How can an antibody grip a helical surface where positive charges lie among greasy and aromatic side chains? That is the problem posed by this site on SwrAA, a swarming motility protein from Bacillus. Its lysines and arginine offer salt bridges, but their polar tips are costly to strip of water when a binder covers the neighboring nonpolar surface.

Target sequence: MGKKSSTIRKKIFEQLFQEMKKRDNSLHLSNVRVYKGVQFFCIYLANYTEIKHIDEICKIVIEDFFQYLLNNQKQNGMSLSDMKKTISAIQEITNVSSCEHLFDFSLSNLSLWAKLK

Starting antibody Fv: VH: EVQLVESGGDLVKPGGSLKLSCAASGFTFGRYAMSWVRQTPDKRLEWVATIIPGDRFDYYPDTVKGRFTISRDNAKNTLYLQMSSLKSEDTAMYYCTRYIDEGNLFLGGMDYWGQGTSVTVSS VL: NIMMTQSPSSLAVSAGEKVTMNCKSSQSLLNSHLKKNLLAWYQQKPGQSPKLLIYWASTRASGVPDRFTGSGSGTDFTLTISSVQTEDLAVYYCHQNNDSFTQTFGGGTKLEIK

A model of the two together, with the target as the first chain:
């Protein structure tokens, strides 16, 4: 019973990504690089979390995913710009801002920029 | 330069098994989605399996689901197709392909194809 | 599953002529988010592996001559060769790759040069 079956993981991925597409009110997913990034987030959730529904996604999950992207940059081929755009899109689509914003990429956010070094 | 070289095709009897290999070079193998596509004797192309990078999501048409398994070894830059319960309709040239898109997407086309390896399933 | 139908199944033309071949899908291939039709065209010359010509319905792959043009949207797509060369003798396949991770090829159009 260790890990979820491939069929279950694919179903969870499909459900999450369809919901992300539905909630993309600012058309983030019209950008091919962001589309790839958000799709990768849903694959990440299906493979490495117990999350099954978009409303279960919270601040810590998005932080963990951002750290996962940074740690695996060679393998995922994402530029830092693509990562930032992806994380911003995820935060807006999941409505995590109803709790609080996780990442503000403005130049005035010095603590975030220090983390991105 | 990108190269894909298939091997392991053979003559087998119905119900038999084979494992195909595809040696990849000239690109960062782990970043790309990869597929197997077969060409039957009547020259039709049929998608057989896709594996996306990083994680082990694998996709199949109903014609081979449950019988074929795509896998990859990123340390060896090698793609595999394990075939079991082979049928005469599995007779084809099997091509290893790479998608043009980096990452977890395969929205474009397959920009590199190997030379193929021949599988014949015959009594 | 999305069915892909190509027409004609074969044709023969003289070098220098314009050639048009068609591909129809049973469902729209337009991705409404990306605004791209997820349709590709491949060329397979005798004794060779397929080669990507066109992706996203109309984007030429690297190194593909300008005489090859992809067009169409939704369910109806066209590959046009503006002035056929003798080296264009091949079978041409269309291919869909939707975001549900299923893929389908058309039956092919065989182009012969008189």
């Amino acid at each position: 019973m260790g890990k979820k079956s491939s069929t279950i993981r694919k179903k969870i991925f499909e459900q999450l990504f369809q919901e992300m597409k539905k909630r993309d009110n600012s058309l983030h997913l019209s950008n091919v690089r962001v589309y790839k990034g958000v799709q990768f987030f849903c694959i990440y959730l299906a493979n490495y979390t117990e999350i099954k529904h978009i409303d279960e996604i919270c601040k810590i999950v998005i932080e963990d995913f951002f750290q996962y992207l940074l740690n695996n940059q060679k393998q995922n081929g994402m530029s830092l710009s693509d990562m930032k755009k992806t994380i911003s899109a995820i935060q807006e689509i999941t409505n995590v801002s109803s709790c609080e914003h996780l990442f503000d990429f403005s130049l005035s956010n010095l603590s975030l920029w220090a983390k991105l070094k | 330069e990108v190269q894909l070289v298939e091997s392991g095709g053979d003559l087998v009897k119905p119900g038999g098994s084979l494992k195909l290999s595809c040696a990849a070079s000239g690109f960062t193998f782990g970043r790309y989605a990869m597929s197997w596509v077969r060409q039957t004797p009547d020259k039709r192309l049929e998608w057989v399996a896709t594996i996306i990078p990083g994680d082990r999501f694998d996709y199949y048409p109903d014609t081979v689901k449950g019988r074929f398994t795509i896998s990859r070894d990123n340390a060896k830059n090698t793609l595999y197709l394990q075939m079991s319960s082979l049928k005469s309709e599995d007779t084809a040239m099997y091509y290893c392909t790479r998608y043009i898109d980096e990452g977890n997407l395969f929205l474009g086309g397959m920009d590199y194809w190997g030379q193929g390896t021949s599988v014949t399933v015959s009594s | 599953n999305i069915m892909m139908t190509q027409s004609p199944s074969s044709l023969a033309v003289s070098a220098g002529e314009k050639v048009t071949m068609n591909c129809k899908s049973s469902q729209s291939l337009l991705n409404s988010h990306l605004k791209k039709n997820l349709l590709a065209w491949y060329q397979q010359k005798p004794g060779q592996s397929p080669k990507l010509l066109i992706y996203w319905a109309s984007t030429r792959a690297s190194g593909v001559p300008d005489r090859f043009t992809g067009s169409g949207s939704g369910t109806d797509f066209t590959l046009t060769i503006s002035s056929v060369q003798t080296e264009d003798l091949a079978v041409y396949y269309c291919h869909q790759n939707n975001d549900s991770f299923t893929q389908t090829f058309g039956g092919g159009t065989k182009l012969e040069i008189k």

Numbering is sequential along each chain, and antibody residues are marked VH or VL. All structures and shifts in binding here are computed, not measured. Each step is compared with the parent sequence, the best design up to that point.

## Step 1: VH 101

What does VH D101Y do in CDR-H3?

Result: It is predicted to be deleterious, and the parent sequence stays. The aspartate forms a salt bridge with target K36, whereas the tyrosine variant cannot be placed reliably on the target. A bulky, uncharged ring is probably a poor substitute for that charge pair.

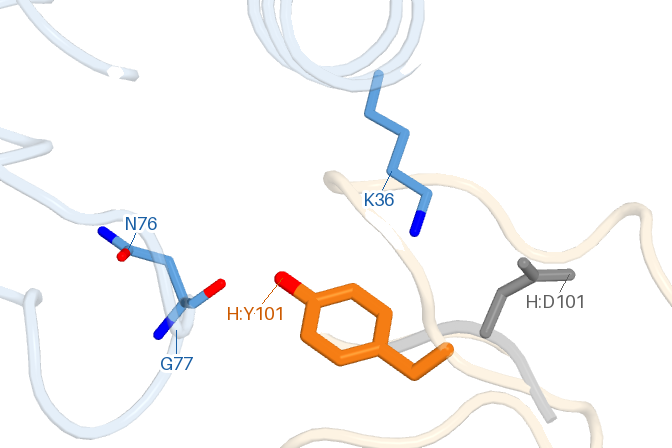
VH D101Y overlaid on the earlier pose near target K36, N76 and G77, with the old side chain gray, the new one orange and target residues blue. The close-ups each come from a single predicted structure, whose polar contacts are dashed; the discussion ignores those that don't recur across predictions.

## Step 2: VH 104

How does VH N104Y, also in CDR-H3, fare?

Result: It ranks higher and enters the parent sequence. The asparagine rests against target F40 and I43, while the tyrosine lies against K36 and M78. The ring may suit methionine and the hydrocarbon stem of lysine, though the contacts alone do not establish the cause.

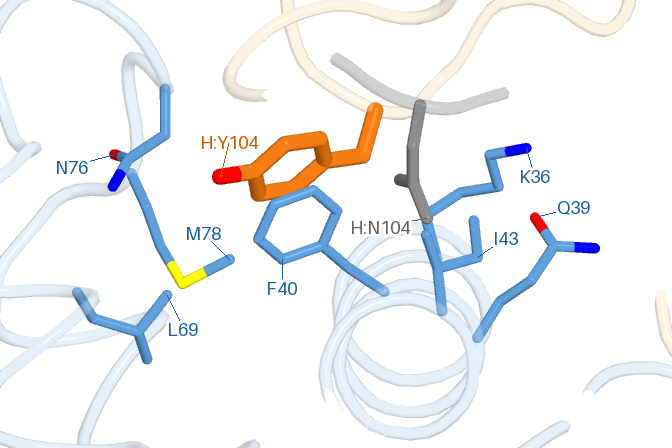
VH N104Y with target K36, F40, I43 and M78.

## Step 3: VH 31

What follows from VH R31Q in CDR-H1?

Result: The variant is less likely to bind, by the model, and is set aside. Arginine hydrogen-bonds to the backbone of target K74 and touches Q75 and G77. With glutamine, no dependable arrangement of the complex emerges, so there are no new contacts to explain the loss.

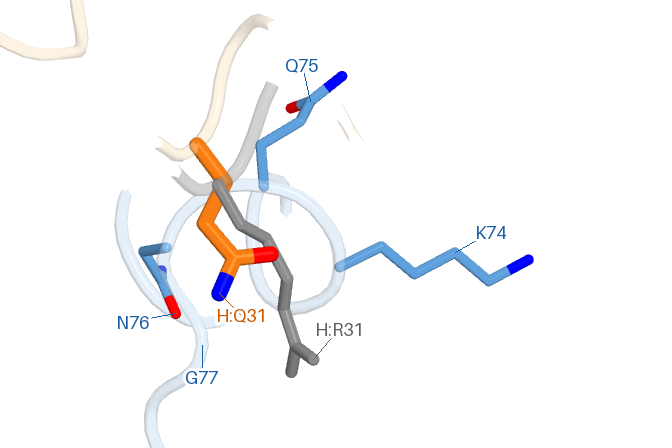
VH R31Q beside target K74, Q75, N76 and G77.

## Step 4: VL 31

What is the effect of VL N31D in CDR-L1?

Result: It is computed to be favorable and is carried forward. Aspartate keeps the asparagine's hydrogen bond to target Y35, settles against that residue and adds a salt bridge with K21. The likely advantage is a complementary charge delivered in almost the same shape.

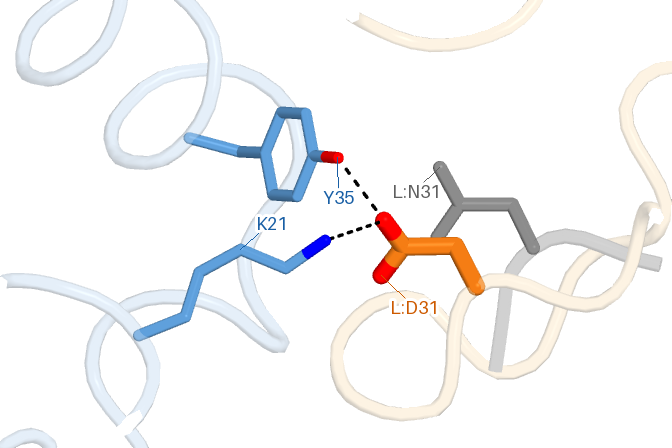
VL N31D with target K21 and Y35.

## Step 5: VH 31

How does VH R31Y compare?

Result: It ranks lower and is dropped. In this parent sequence the arginine only grazes target G77, while tyrosine leans on K74 and G77. Elsewhere, VH Y104 loses target K36, G37 and F40 and picks up V32, VH L105 gains target F40, and VL H33 gains target D24. The rearrangement around CDR-H3 may cost more than the new contacts repay.

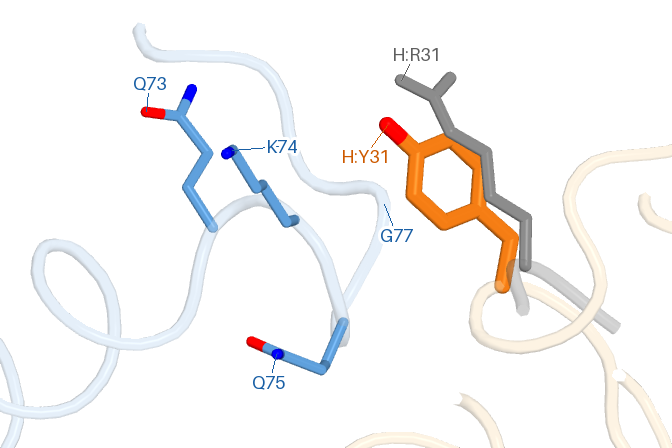
VH R31Y near target Q73, K74, Q75 and G77.

## Step 6: VH 104

What happens with VH Y104T?

Result: It is predicted to be neutral, and tyrosine stays. The tyrosine here hydrogen-bonds to the backbone of target R33 and contacts K36, G37, F40 and M78; threonine merely brushes V32, Y35, K36 and Q39.

The binder shifts, gaining backbone hydrogen bonds from VH D58 to target K10 and from VH L105 to target Q39, and VH L105 also meets target F40. These gains may offset the losses, which include the packing of VH L107 against target K36 and VL D31 against target Y35. A ring is apparently not the only solution here.

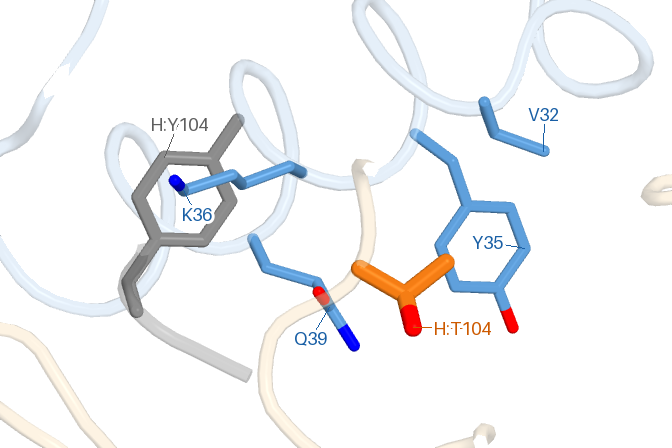
VH Y104T near target V32, Y35, K36 and Q39, with the old binder overlaid on the new pose.

## Step 7: VL 33

Where does VL H33N, in CDR-L1, leave the design?

Result: It is predicted to be beneficial and joins the parent sequence. Both residues hydrogen-bond to the backbone of target K21 and fit against K21, L29 and Y35, and VH Y104 loses contact with target G37. The smaller amide may fit more comfortably, but the contacts do not explain the gain.

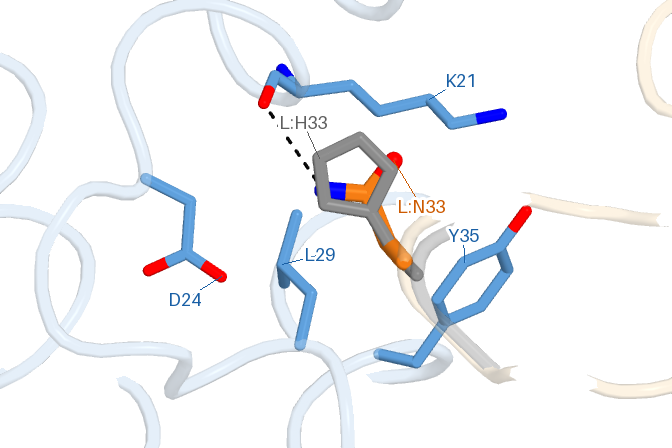
VL H33N among target K21, D24, L29 and Y35.

## Step 8: VH 31

What does VH R31Q do in the current parent sequence?

Result: This time it is predicted to be harmless, though it brings no gain and arginine stays. Glutamine preserves the hydrogen bond to the backbone of target K74 and gives up the contact with G77. The contrast with step 3 suggests that a change's effect depends on the surrounding sequence, here altered at VL 31 and VL 33.

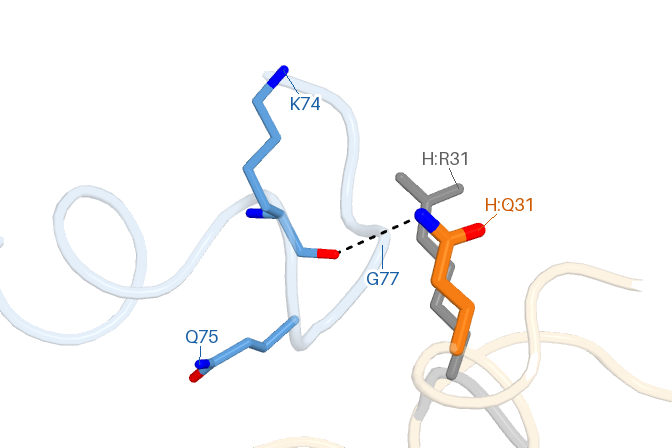
VH R31Q with target K74, Q75 and G77.

## Step 9: VH 107

What comes of VH L107I in CDR-H3?

Result: It ranks about level, and leucine is retained. Leucine touches target Y35 and K36, isoleucine only Y35. Either hydrophobic isomer seems able to cover the tyrosine.

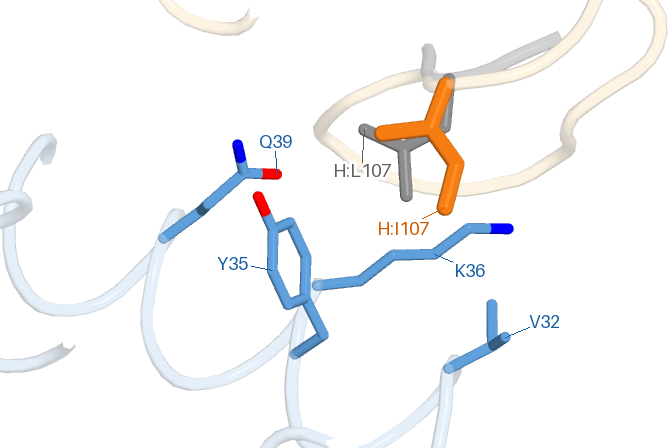
VH L107I near target V32, Y35, K36 and Q39.

## Step 10: VL 33

How does the design respond to VL N33R?

Result: The change is computed to be unfavorable and is not kept. Arginine retains the hydrogen bond to the backbone of target K21 and the contacts with K21 and L29, but trades Y35 for L27. Losing Y35, which both histidine and asparagine reach, may hurt, as may bringing a positive charge near lysine.

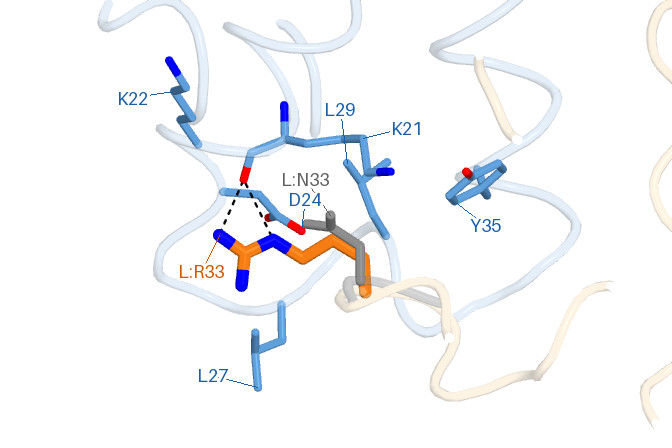
VL N33R among target K21, K22, L27, L29 and Y35.

## Step 11: VH 55

What does VH D55G do in CDR-H2?

Result: It is predicted to be strongly deleterious, so aspartate stays. Its backbone hydrogen-bonds to target Y48, and the glycine variant has no trustworthy placement. Since glycine still offers a backbone, the explanation may lie in a more flexible loop or the lost negative charge.

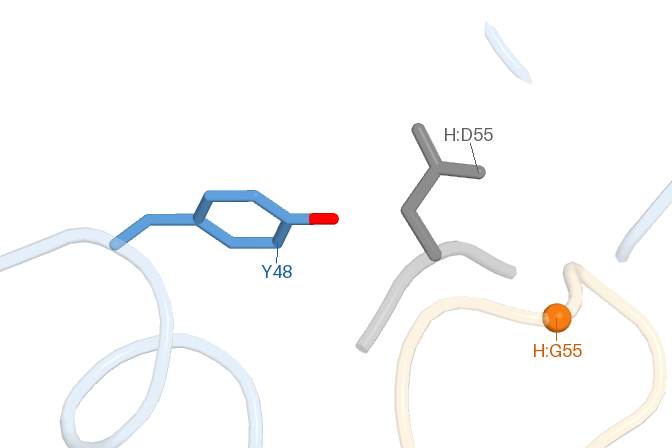
VH D55G near target Y48, overlaid on the earlier pose.

## Step 12: VL 99

What is the effect of the charge reversal VL D99K in CDR-L3?

Result: It is predicted to be neutral, leaving the parent sequence as it is. Aspartate hydrogen-bonds to target Q18 and forms a salt bridge with K21, while lysine finds no lasting partner. A salt bridge between VH D58 and target R9 also disappears. The contacts do not explain this tolerance, though VL D31 may already satisfy target K21.

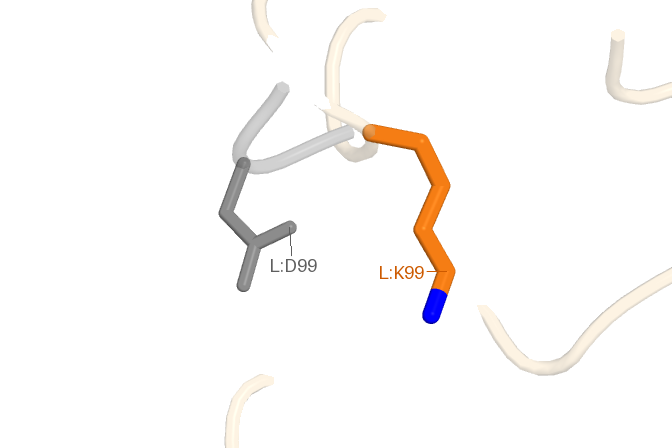
VL D99K, with the old binder overlaid on the new pose and no target residue close enough to draw.

## Step 13: VH 56

How does VH R56N, in CDR-H2, fare?

Result: It ranks about the same and is not adopted. The arginine makes backbone hydrogen bonds with target R9 and N47, whereas asparagine makes no consistent contact. VL N33 gains a backbone-to-backbone hydrogen bond with target S30. That bond may compensate, or the arginine may contribute little.

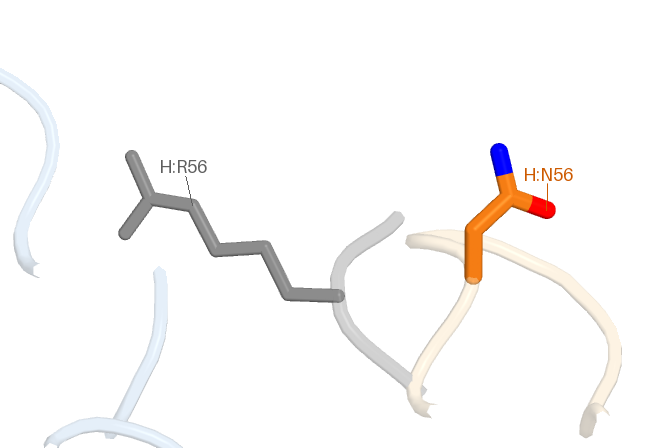
VH R56N, with the old binder overlaid on the new pose and no target residue within drawing range.

## Step 14: VL 38

What follows from VL L38F in CDR-L1?

Result: The variant is more likely to bind, by the model, and becomes the parent sequence. Leucine has no persistent contact with the target, and phenylalanine only skims Y35. VH Y104 also regains target G37. Such small differences hardly explain the gain; the ring may help by supporting the neighboring loops.

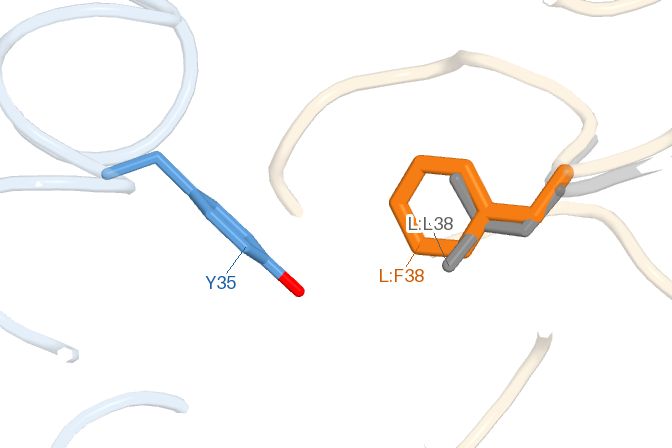
VL L38F with target Y35.

## Step 15: VL 101

What happens with VL F101E in CDR-L3?

Result: It ranks far lower and is discarded. Phenylalanine lies against target F13, but with glutamate the model cannot settle on a complex. The change probably replaces a good aromatic contact with a charge that is expensive to bury.

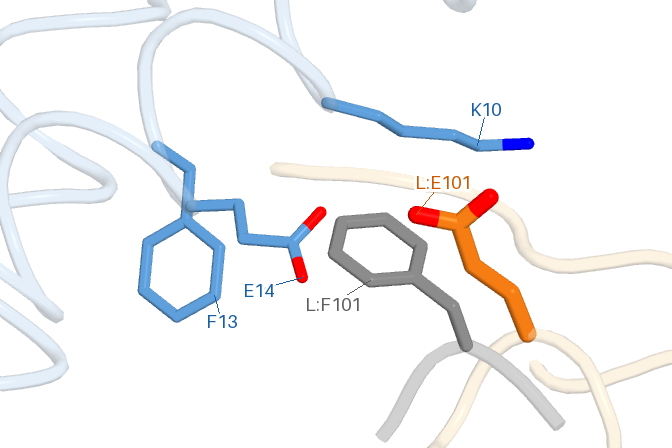
VL F101E near target K10, F13 and E14, overlaid on the earlier pose.

## Step 16: VL 34

How does VL L34E, in CDR-L1, compare?

Result: It is predicted to be very harmful, and leucine remains. Leucine nestles against target S30, V32 and Y35, while the glutamate variant's position is uncertain. This largely nonpolar patch presumably offers a carboxylate little in return for shedding water, despite the lysines elsewhere on the site.

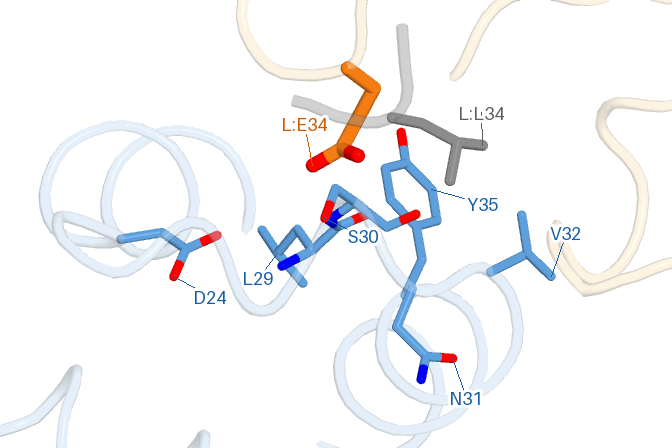
VL L34E near target L29, S30, V32 and Y35, overlaid on the earlier pose.

## Step 17: VH 56

What does VH R56F do?

Result: It is computed to be favorable and is kept. In this parent sequence the arginine sits against target K3, putting like charges together. Phenylalanine preserves the backbone hydrogen bond to R9 and fits against F40, I43, N47 and Y48.

VH E102 gains a backbone hydrogen bond to target K36, while VH I52 loses target I43 and VH Y104 loses target G37 and M78. Because asparagine also removes the charge without a predicted benefit, the new hydrophobic packing is the likelier explanation.

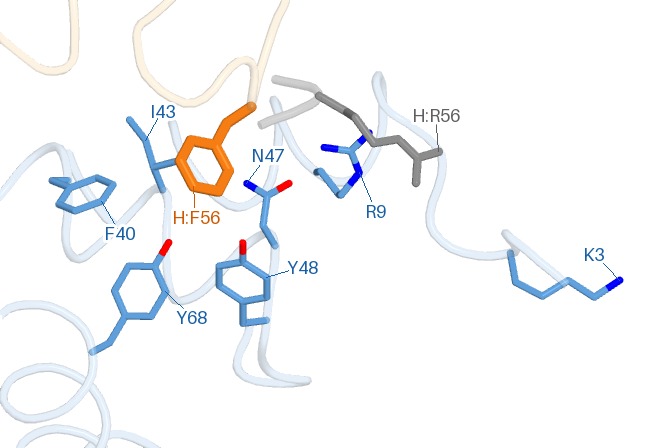
VH R56F with target K3, R9, F40, I43, N47 and Y48.

## What does this target want from a binder?

The best design combines VH R56F/N104Y with VL N31D/H33N/L38F. It ranks far higher than the start, and its interface is predicted with confidence.

Final sequence: VH: EVQLVESGGDLVKPGGSLKLSCAASGFTFGRYAMSWVRQTPDKRLEWVATIIPGDFFDYYPDTVKGRFTISRDNAKNTLYLQMSSLKSEDTAMYYCTRYIDEGYLFLGGMDYWGQGTSVTVSS VL: NIMMTQSPSSLAVSAGEKVTMNCKSSQSLLDSNLKKNFLAWYQQKPGQSPKLLIYWASTRASGVPDRFTGSGSGTDFTLTISSVQTEDLAVYYCHQNNDSFTQTFGGGTKLEIK

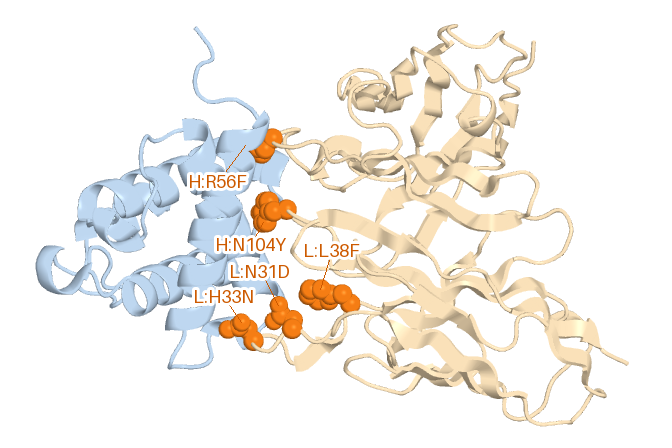
The final complex, with the target pale blue, the binder pale orange and side chains that differ from the start as orange spheres.

The predictions favor hydrophobic side chains over the target's nonpolar patches: VH F56 at F40, I43 and Y48, VL F101 at F13, and VL L34 at V32 and Y35. Leucine or isoleucine serves at VH 107. VH F57 and VH L105 also cover target F13 and I43, though neither is varied here.

They favor acids that meet a lysine directly, as VH D101 does with target K36 and VL D31 with target K21. A compact amide suits VL 33, and phenylalanine is preferred to leucine at VL 38. VH Y104 ends up against target F40 and N76, although threonine does about as well when tried. VH R31 reaches the backbone of target K74 and is the safest of the residues tried there, while the salt bridge from VL D99 appears dispensable.

The largest predicted penalties come from glutamate at VL 34 or VL 101 and glycine at VH 55. The predictions also advise against arginine at VL 33 and tyrosine at VH 31 or VH 101. Despite the site's positive charge, they favor acids placed beside particular lysines and kept off the nonpolar patches.